Client: The target is a response regulatory domain-containing protein from Sphingomonas.

Target sequence: MVLIVEDQPLHAKLFRDTLNASGFRSVTSATGLEGGLMAARIRPDLILIDVILPDMDGRTLIATLSSDQGADTVPIMAISARQDREMEESCLAAGASSFTAKPVVLAALVREARRLVGVTA

Starting nanobody sequence: QVQLQQSGGGLVQAGGSLRLSCAASGRTSSVLRMGWFRQAPGKEREFVGGINFILDRTTYADSVRGRFTISRDDAKATVYLQMNSLKPEDTAVYYCATRSFSGGGWTRESFSIWGQGTQVTVSS

Folding the sequences together gives this model.
Amino acid sequence: MVLIVEDQPLHAKLFRDTLNASGFRSVTSATGLEGGLMAARIRPDLILIDVILPDMDGRTLIATLSSDQGADTVPIMAISARQDREMEESCLAAGASSFTAKPVVLAALVREARRLVGVTA
Amino acid sequence: QVQLQQSGGGLVQAGGSLRLSCAASGRTSSVLRMGWFRQAPGKEREFVGGINFILDRTTYADSVRGRFTISRDDAKATVYLQMNSLKPEDTAVYYCATRSFSGGGWTRESFSIWGQGTQVTVSS
């Protein structure tokens, strides 16, 4: 199960449809607060978080979901239209497992998603 | 923008109890975690305990575990620190903090918005 936190409907649909076509099950949330609550409820195997969200900086959500209290951290892929080194470093420091710049190369998105969930034999 | 208003504190004898409050106002939808820190004279600000509203989890420093309890009142957008069995070494200025951009940890560097501080003095 992949949770996609993305406020732009066309990007959310693109990511969901791409991942579903590649064998994932995925759901979308349009805000950081909704996405955070959904993550806690459904306990996804991977979370995609756009850094720019309507209700918060996505890095706040990343830091909250990657809190060092708890045995089972879920990998987080940060996605951003900003691709400067400072943005990438801040996302990784917040607890993201990887950083992907927009526009997203869809084949690379699928490869990174598989890597992060740890495809089992 | 988010502001944090602290209340409570004061002077208490060892073994006593106090309850601190931290009320959030403004754009509180971005308040996903709240930490309590304290700073004794001549020492660095240290983590006391925190609450993650999203994961519904509380965390405590070893020095206060079992004596301090964090709770919340969502209707008032307020977090409380109940401090029981107080010791002279608990004497410090206590701060609440929120809005983290760096790391999922509970360090002072993880938080960017701070309350004004309240003094707790525990006499022997």

Consultant: All structures and binding outcomes here are computed predictions, not measurements.

Client: With chains numbered sequentially, the first variant changes the binder's S to R at position 29 and I to F at position 54. S29 grazes target L33, D55 and M56; I54 rests against target G36, L37 and T64. Would binding suffer?

Consultant: Yes, predicted binding suffers badly, and no reliable pose emerges. A phenyl ring may be too bulky against that target helix, but neither mutation is tested alone.

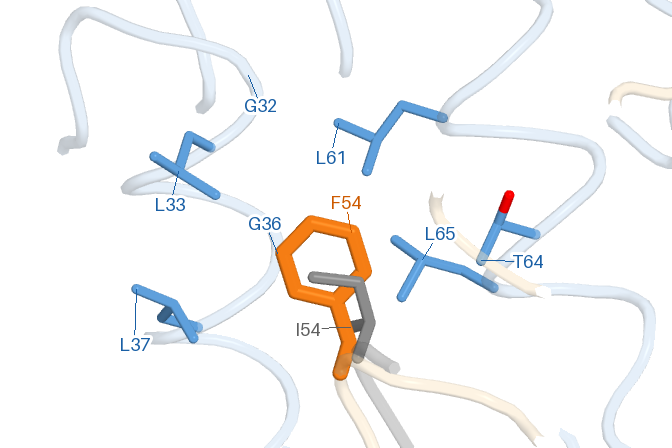
I to F at binder position 54, with the old side chain gray, the new one orange and target residues, including G36, L37 and T64, blue. Here and below, any dashes link polar atoms that lie close in one sampled model; some don't hold up in repeat predictions, and the text doesn't count them.

Client: Next come S to L at position 30, N to Y at position 52 and F to Y at position 101. S30 skims target D55, M56 and T60, N52 hydrogen-bonds to target T64's backbone, and F101 lies against target D57 and T60. Is binding left intact?

Consultant: No, it is predicted to be severely impaired, with no dependable pose. Tyrosine may be too long to reproduce asparagine's hydrogen bond.

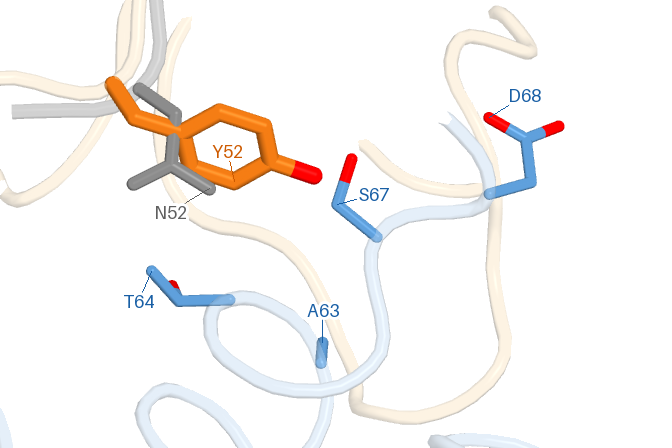
N to Y at binder position 52, overlaid on the earlier pose near target T64, S67 and D68.

Client: Take L to Q at position 32, G to W at position 103 and G to Y at position 104. L32 nestles among target M56, T60, L61 and T64, while the glycine backbones hydrogen-bond to target A93 and S67, respectively. Is this favourable?

Consultant: No, it is modelled as highly unfavourable, and placement is uncertain. Glutamine puts a polar amide against a largely nonpolar patch, and the aromatics may crowd CDR3's close approach.

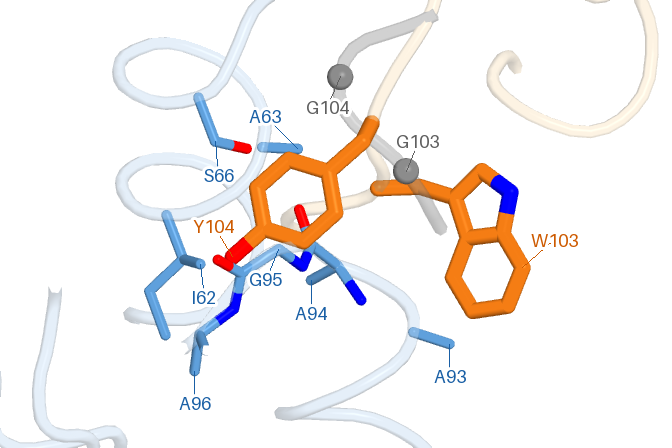
G to W at binder position 103 and G to Y at position 104, overlaid on the earlier pose near target S66, A93 and A94.

Client: How would the binder fare with L to D at position 55 and R to L at position 57? In CDR2, L55 brushes target A40, T64, L65 and S67, and R57 just reaches target Q69.

Consultant: Far worse than the current lead, by prediction, with no trustworthy pose. Stripping water from aspartate beside target A40 and L65 could be costly.

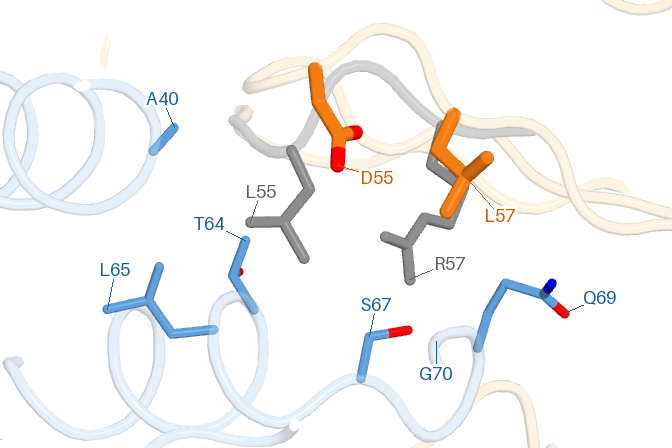
L to D at binder position 55 and R to L at position 57, overlaid on the earlier pose near target A40, L65 and Q69.

Client: True or false: L to Y at position 32 with F to Y at position 101 would cost binding. L32 meets target M56, T60, L61 and T64; F101 meets target D57 and T60.

Consultant: True, the computed loss is large and the pose unresolved. Tyrosine may not fit leucine's space, though the two mutations' effects can't be separated here.

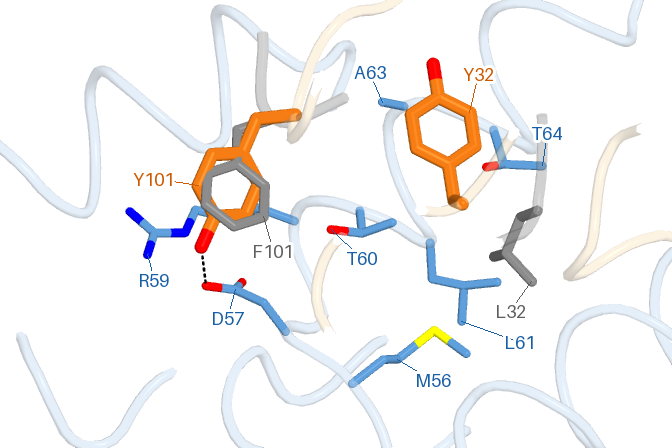
L to Y at binder position 32 and F to Y at position 101, near target M56, D57 and T60.

Client: Would binding suffer with S to H at position 29 and I to S at position 54? S29 lightly touches target L33, D55 and M56, and I54 covers target G36, L37 and T64.

Consultant: Yes, it is expected to drop sharply, and no convincing complex appears. Small, polar serine probably gives up isoleucine's hydrophobic packing.

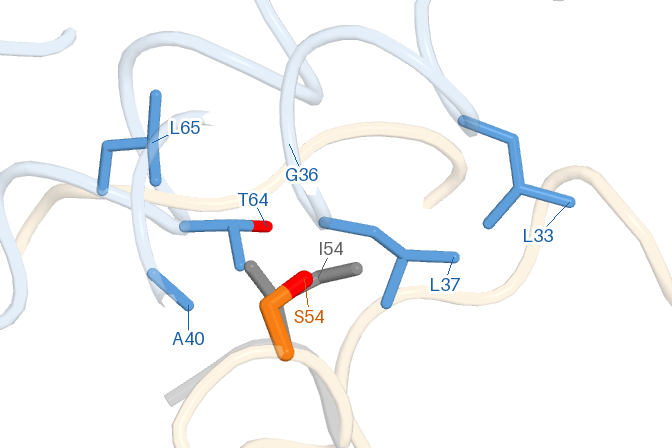
I to S at binder position 54, overlaid on the earlier pose near target G36, L37 and T64.

Client: Consider L to F at position 55, S to T at position 100 and G to A at position 105. L55 grazes target A40, T64, L65 and S67, S100 grazes target R59, T60 and A63, and G105 has no stable contact. Does binding stay intact?

Consultant: No, predicted binding is much weaker. F55 does settle against target A40 and L65, but binder G104 loses its backbone hydrogen bond to target S67. The added bulk may shift CDR3, though these contacts hardly explain so large a drop.

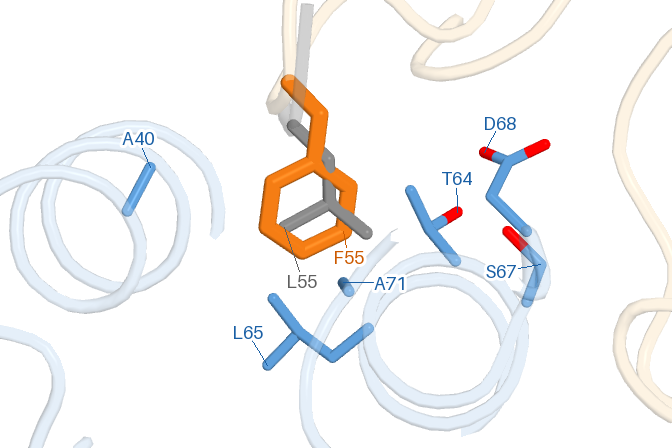
L to F at binder position 55, near target A40, L65 and S67.

Client: Is it favourable to combine R to P at position 33, S to D at position 100 and S to K at position 112? R33 leans on target T64, S100 skims target R59, T60 and A63, and S112 makes no lasting contact.

Consultant: No, the prediction is strongly unfavourable, without a reliable pose. Proline removes a backbone NH and could distort CDR1 beside binder L32.

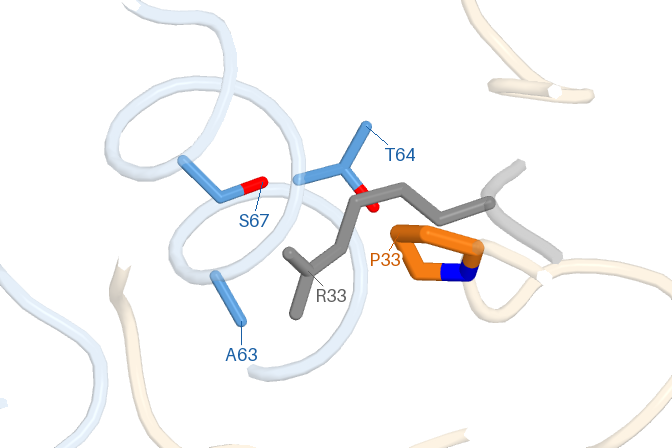
R to P at binder position 33, near target A63, T64 and S67.

Client: How would L to F at position 32 and F to G at position 101 fare? L32 sits among target M56, T60, L61 and T64, and F101 against target D57 and T60.

Consultant: Predicted binding is far worse, so the starting design remains the current lead. No pose is clear. Phenylalanine is hydrophobic but may be a poor shape for position 32, while glycine removes the ring at 101.

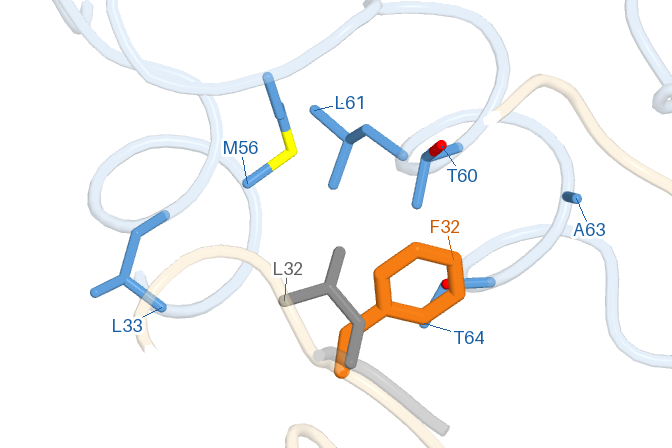
L to F at binder position 32, overlaid on the earlier pose near target M56, T60, L61 and T64.

Client: True or false: S to G at position 100 and S to G at position 102 would cost binding. S100 brushes target R59, T60 and A63; S102 brushes target A93 and A94.

Consultant: False, modelled binding improves, and this becomes the current lead. G100 only grazes target T60 and A63, and G102 target A93. Binder N52 gains a hydrogen bond to target S67, but binder R33's packing and the backbone bonds from G103 and G104 disappear. The contacts don't explain the gain; perhaps glycine lets CDR3 adopt a less strained shape.

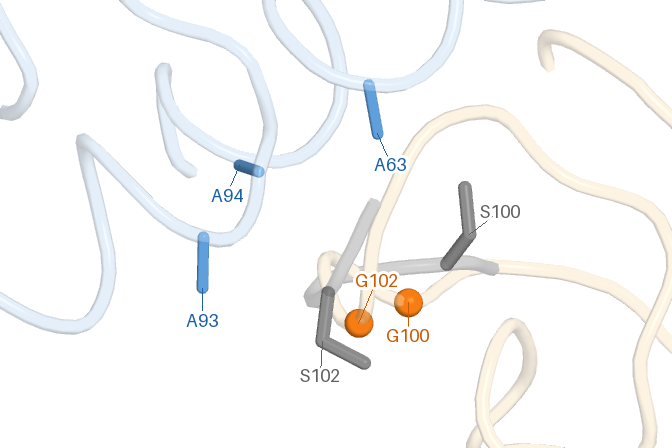
S to G at binder positions 100 and 102, near target A63, A93 and A94.

Client: Suppose we make L to N at position 32, I to V at position 54 and G to F at position 100. L32 contacts target M56, T60, L61 and T64, I54 contacts target G36, L37 and T64, and G100 skims target T60 and A63. Would binding suffer?

Consultant: Yes, heavily in the prediction, with placement uncertain. Asparagine and valine offer less nonpolar surface, and phenylalanine may crowd CDR3.

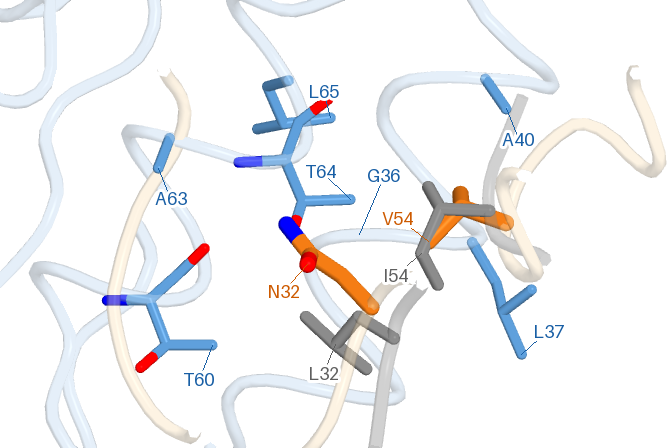
I to V at binder position 54 and L to N at position 32, overlaid on the earlier pose near target L37, T60 and T64.

Client: Do G to P at position 104 and R to V at position 108 leave binding intact? G104 lightly touches target A63, S66, S67, D68 and A94; R108 has no stable contact.

Consultant: Yes, and predicted binding improves, so both join the current lead. P104 fits against target S66, S67 and A94, with a backbone hydrogen bond to S67. Binder R33 regains target T64 and bonds to target S67, while binder N52 loses its bond to that serine. Proline plausibly stiffens the loop and adds packing. V108 makes no steady contact, but could contribute indirectly.

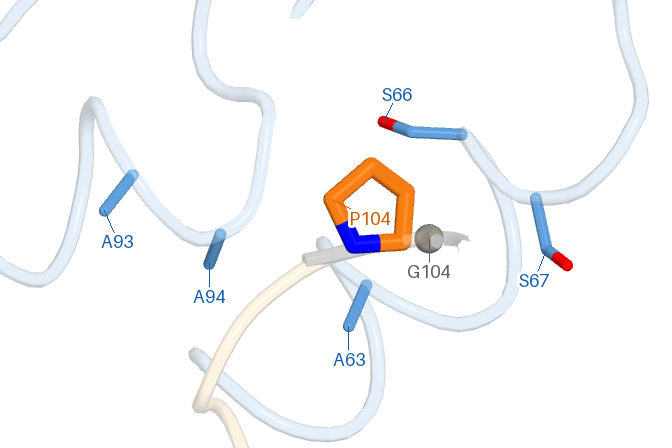
G to P at binder position 104, near target S66, S67 and A94.

Client: Are M to V at position 34, F to P at position 101 and E to S at position 109 favourable together? Only F101 has steady contacts, now with target D57 and R59.

Consultant: No, they are computed to be unfavourable. P101 keeps target R59 but loses D57, although binder P104 gains packing with target A63. Losing the aromatic ring is a plausible cause, and V34 might also disturb the nanobody's core.

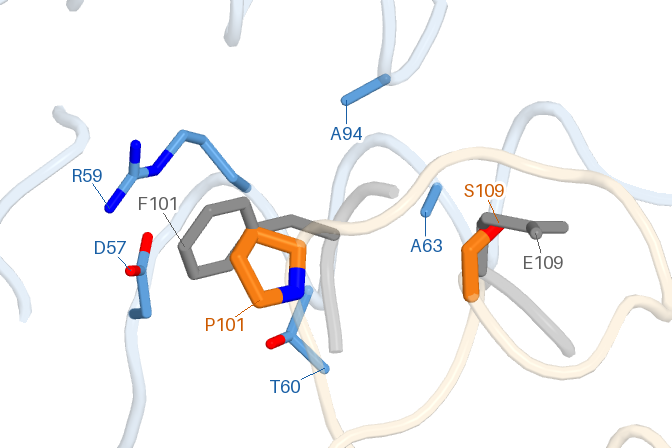
F to P at binder position 101 and E to S at position 109, with target D57, R59 and T60.

Client: How would S to P at position 30, R to K at position 57 and G to K at position 100 compare with the current lead? S30 rests on target M56, R57 hydrogen-bonds to target D68's backbone, and G100 grazes target T60 and A63.

Consultant: Binding is expected to be worse. P30 lies against target L33, D55 and M56, but K57 merely brushes target D68 and Q69, and K100 target T60. Losing arginine's hydrogen bond and glycine's flexibility may outweigh the extra packing.

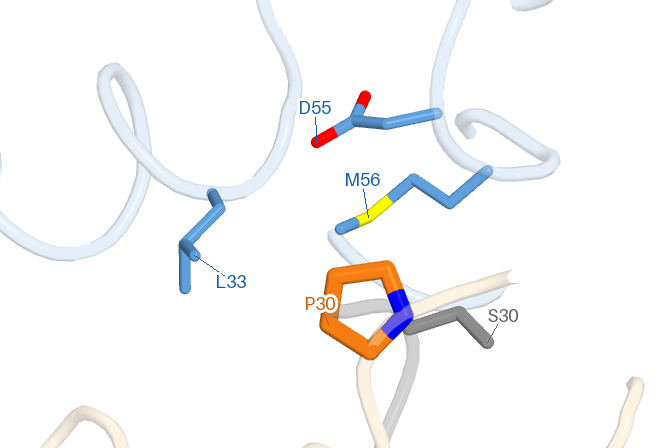
S to P at binder position 30, near target L33, D55 and M56.

Client: True or false: S to R at position 29, T to P at position 59 and F to Y at position 101 would cost binding. S29 skims target L33, D55 and M56, T59 hydrogen-bonds to target D68, and F101 lies against target D57 and R59.

Consultant: False, predicted binding improves, and all three enter the current lead. R29 presses against target L33 and D55, forming a salt bridge with D55. Y101 keeps the ring's contacts and adds a hydrogen bond to target R59. P59 only grazes target D68, but binder R57 now packs against that aspartate and binder W106 bonds to target S67. The new polar pairings probably help. R29 and Y101 also appear in earlier losing variants, suggesting that their companion mutations or the different background account for those losses.

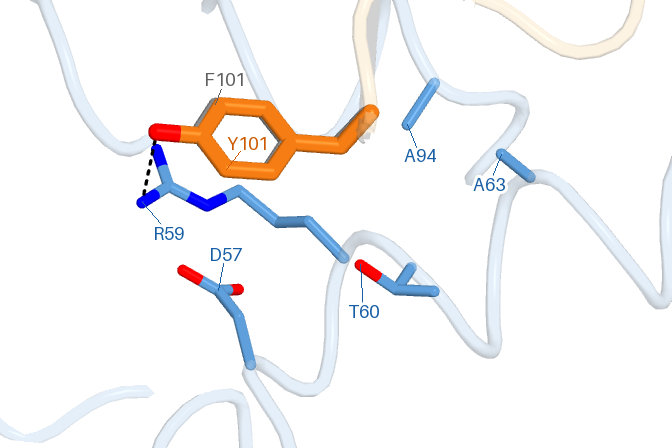
F to Y at binder position 101, near target D57, R59 and T60.

Client: Would binding suffer with L to N at position 32, R to K at position 33 and I to L at position 54? L32 touches target M56, T60, L61 and T64; R33 touches target T64 and S67, hydrogen-bonding to the latter; I54 touches target G36, L37 and T64.

Consultant: Yes, modelled binding falls steeply, leaving no dependable pose. Polar asparagine at 32 is again a suspect, though even the two conservative mutations alter shape or hydrogen bonding.

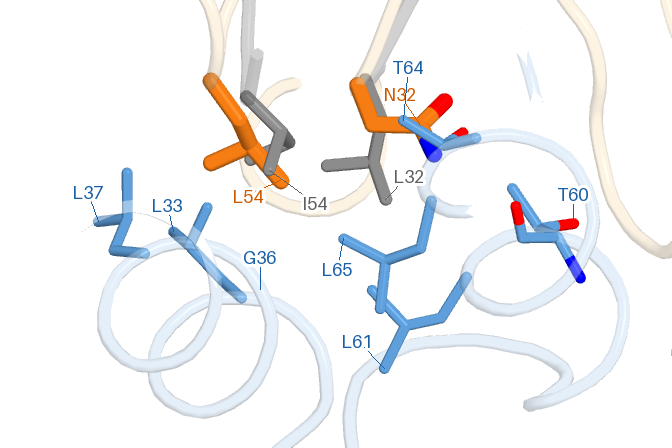
I to L at binder position 54 and L to N at position 32, overlaid on the earlier pose near target L37, L61 and T64.

Client: Which design is best overall?

Consultant: The one carrying R29, P59, G100, Y101, G102, P104 and V108. It is predicted to bind far better than the start, with a confidently modelled interface.

Its sequence: QVQLQQSGGGLVQAGGSLRLSCAASGRTRSVLRMGWFRQAPGKEREFVGGINFILDRTPYADSVRGRFTISRDDAKATVYLQMNSLKPEDTAVYYCATRGYGGPGWTVESFSIWGQGTQVTVSS

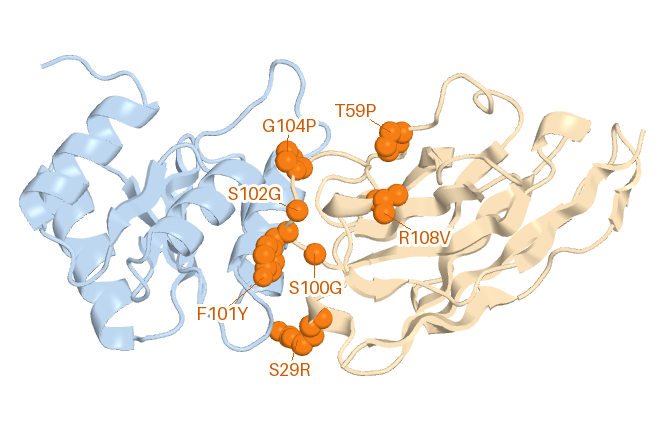
The whole final complex, with the target pale blue, the binder pale orange and side chains that differ from the start as orange spheres.

Client: What does this target want from a binder?

Consultant: The predictions favour branched, nonpolar side chains at the centre: binder L32 against target M56, T60, L61 and T64, and binder I54 against target G36, L37 and T64, with binder L55 beside target L65. Every variant replacing one of these fares far worse, though always alongside other mutations.

Around that centre, they favour polar partners: arginine at 29 for target D55, arginine at 33 for target S67, asparagine at 52 for target T64's backbone and D68, and arginine at 57 for target D68's backbone. In CDR3, they favour tyrosine at 101 against target D57 and R59, flanked by glycines, then proline at 104 against target S66, S67 and A94, and tryptophan at 106 bonding to target S67 and D68.

They argue against polar or aromatic replacements in the centre, large or charged residues at 100, and losing the ring at 101.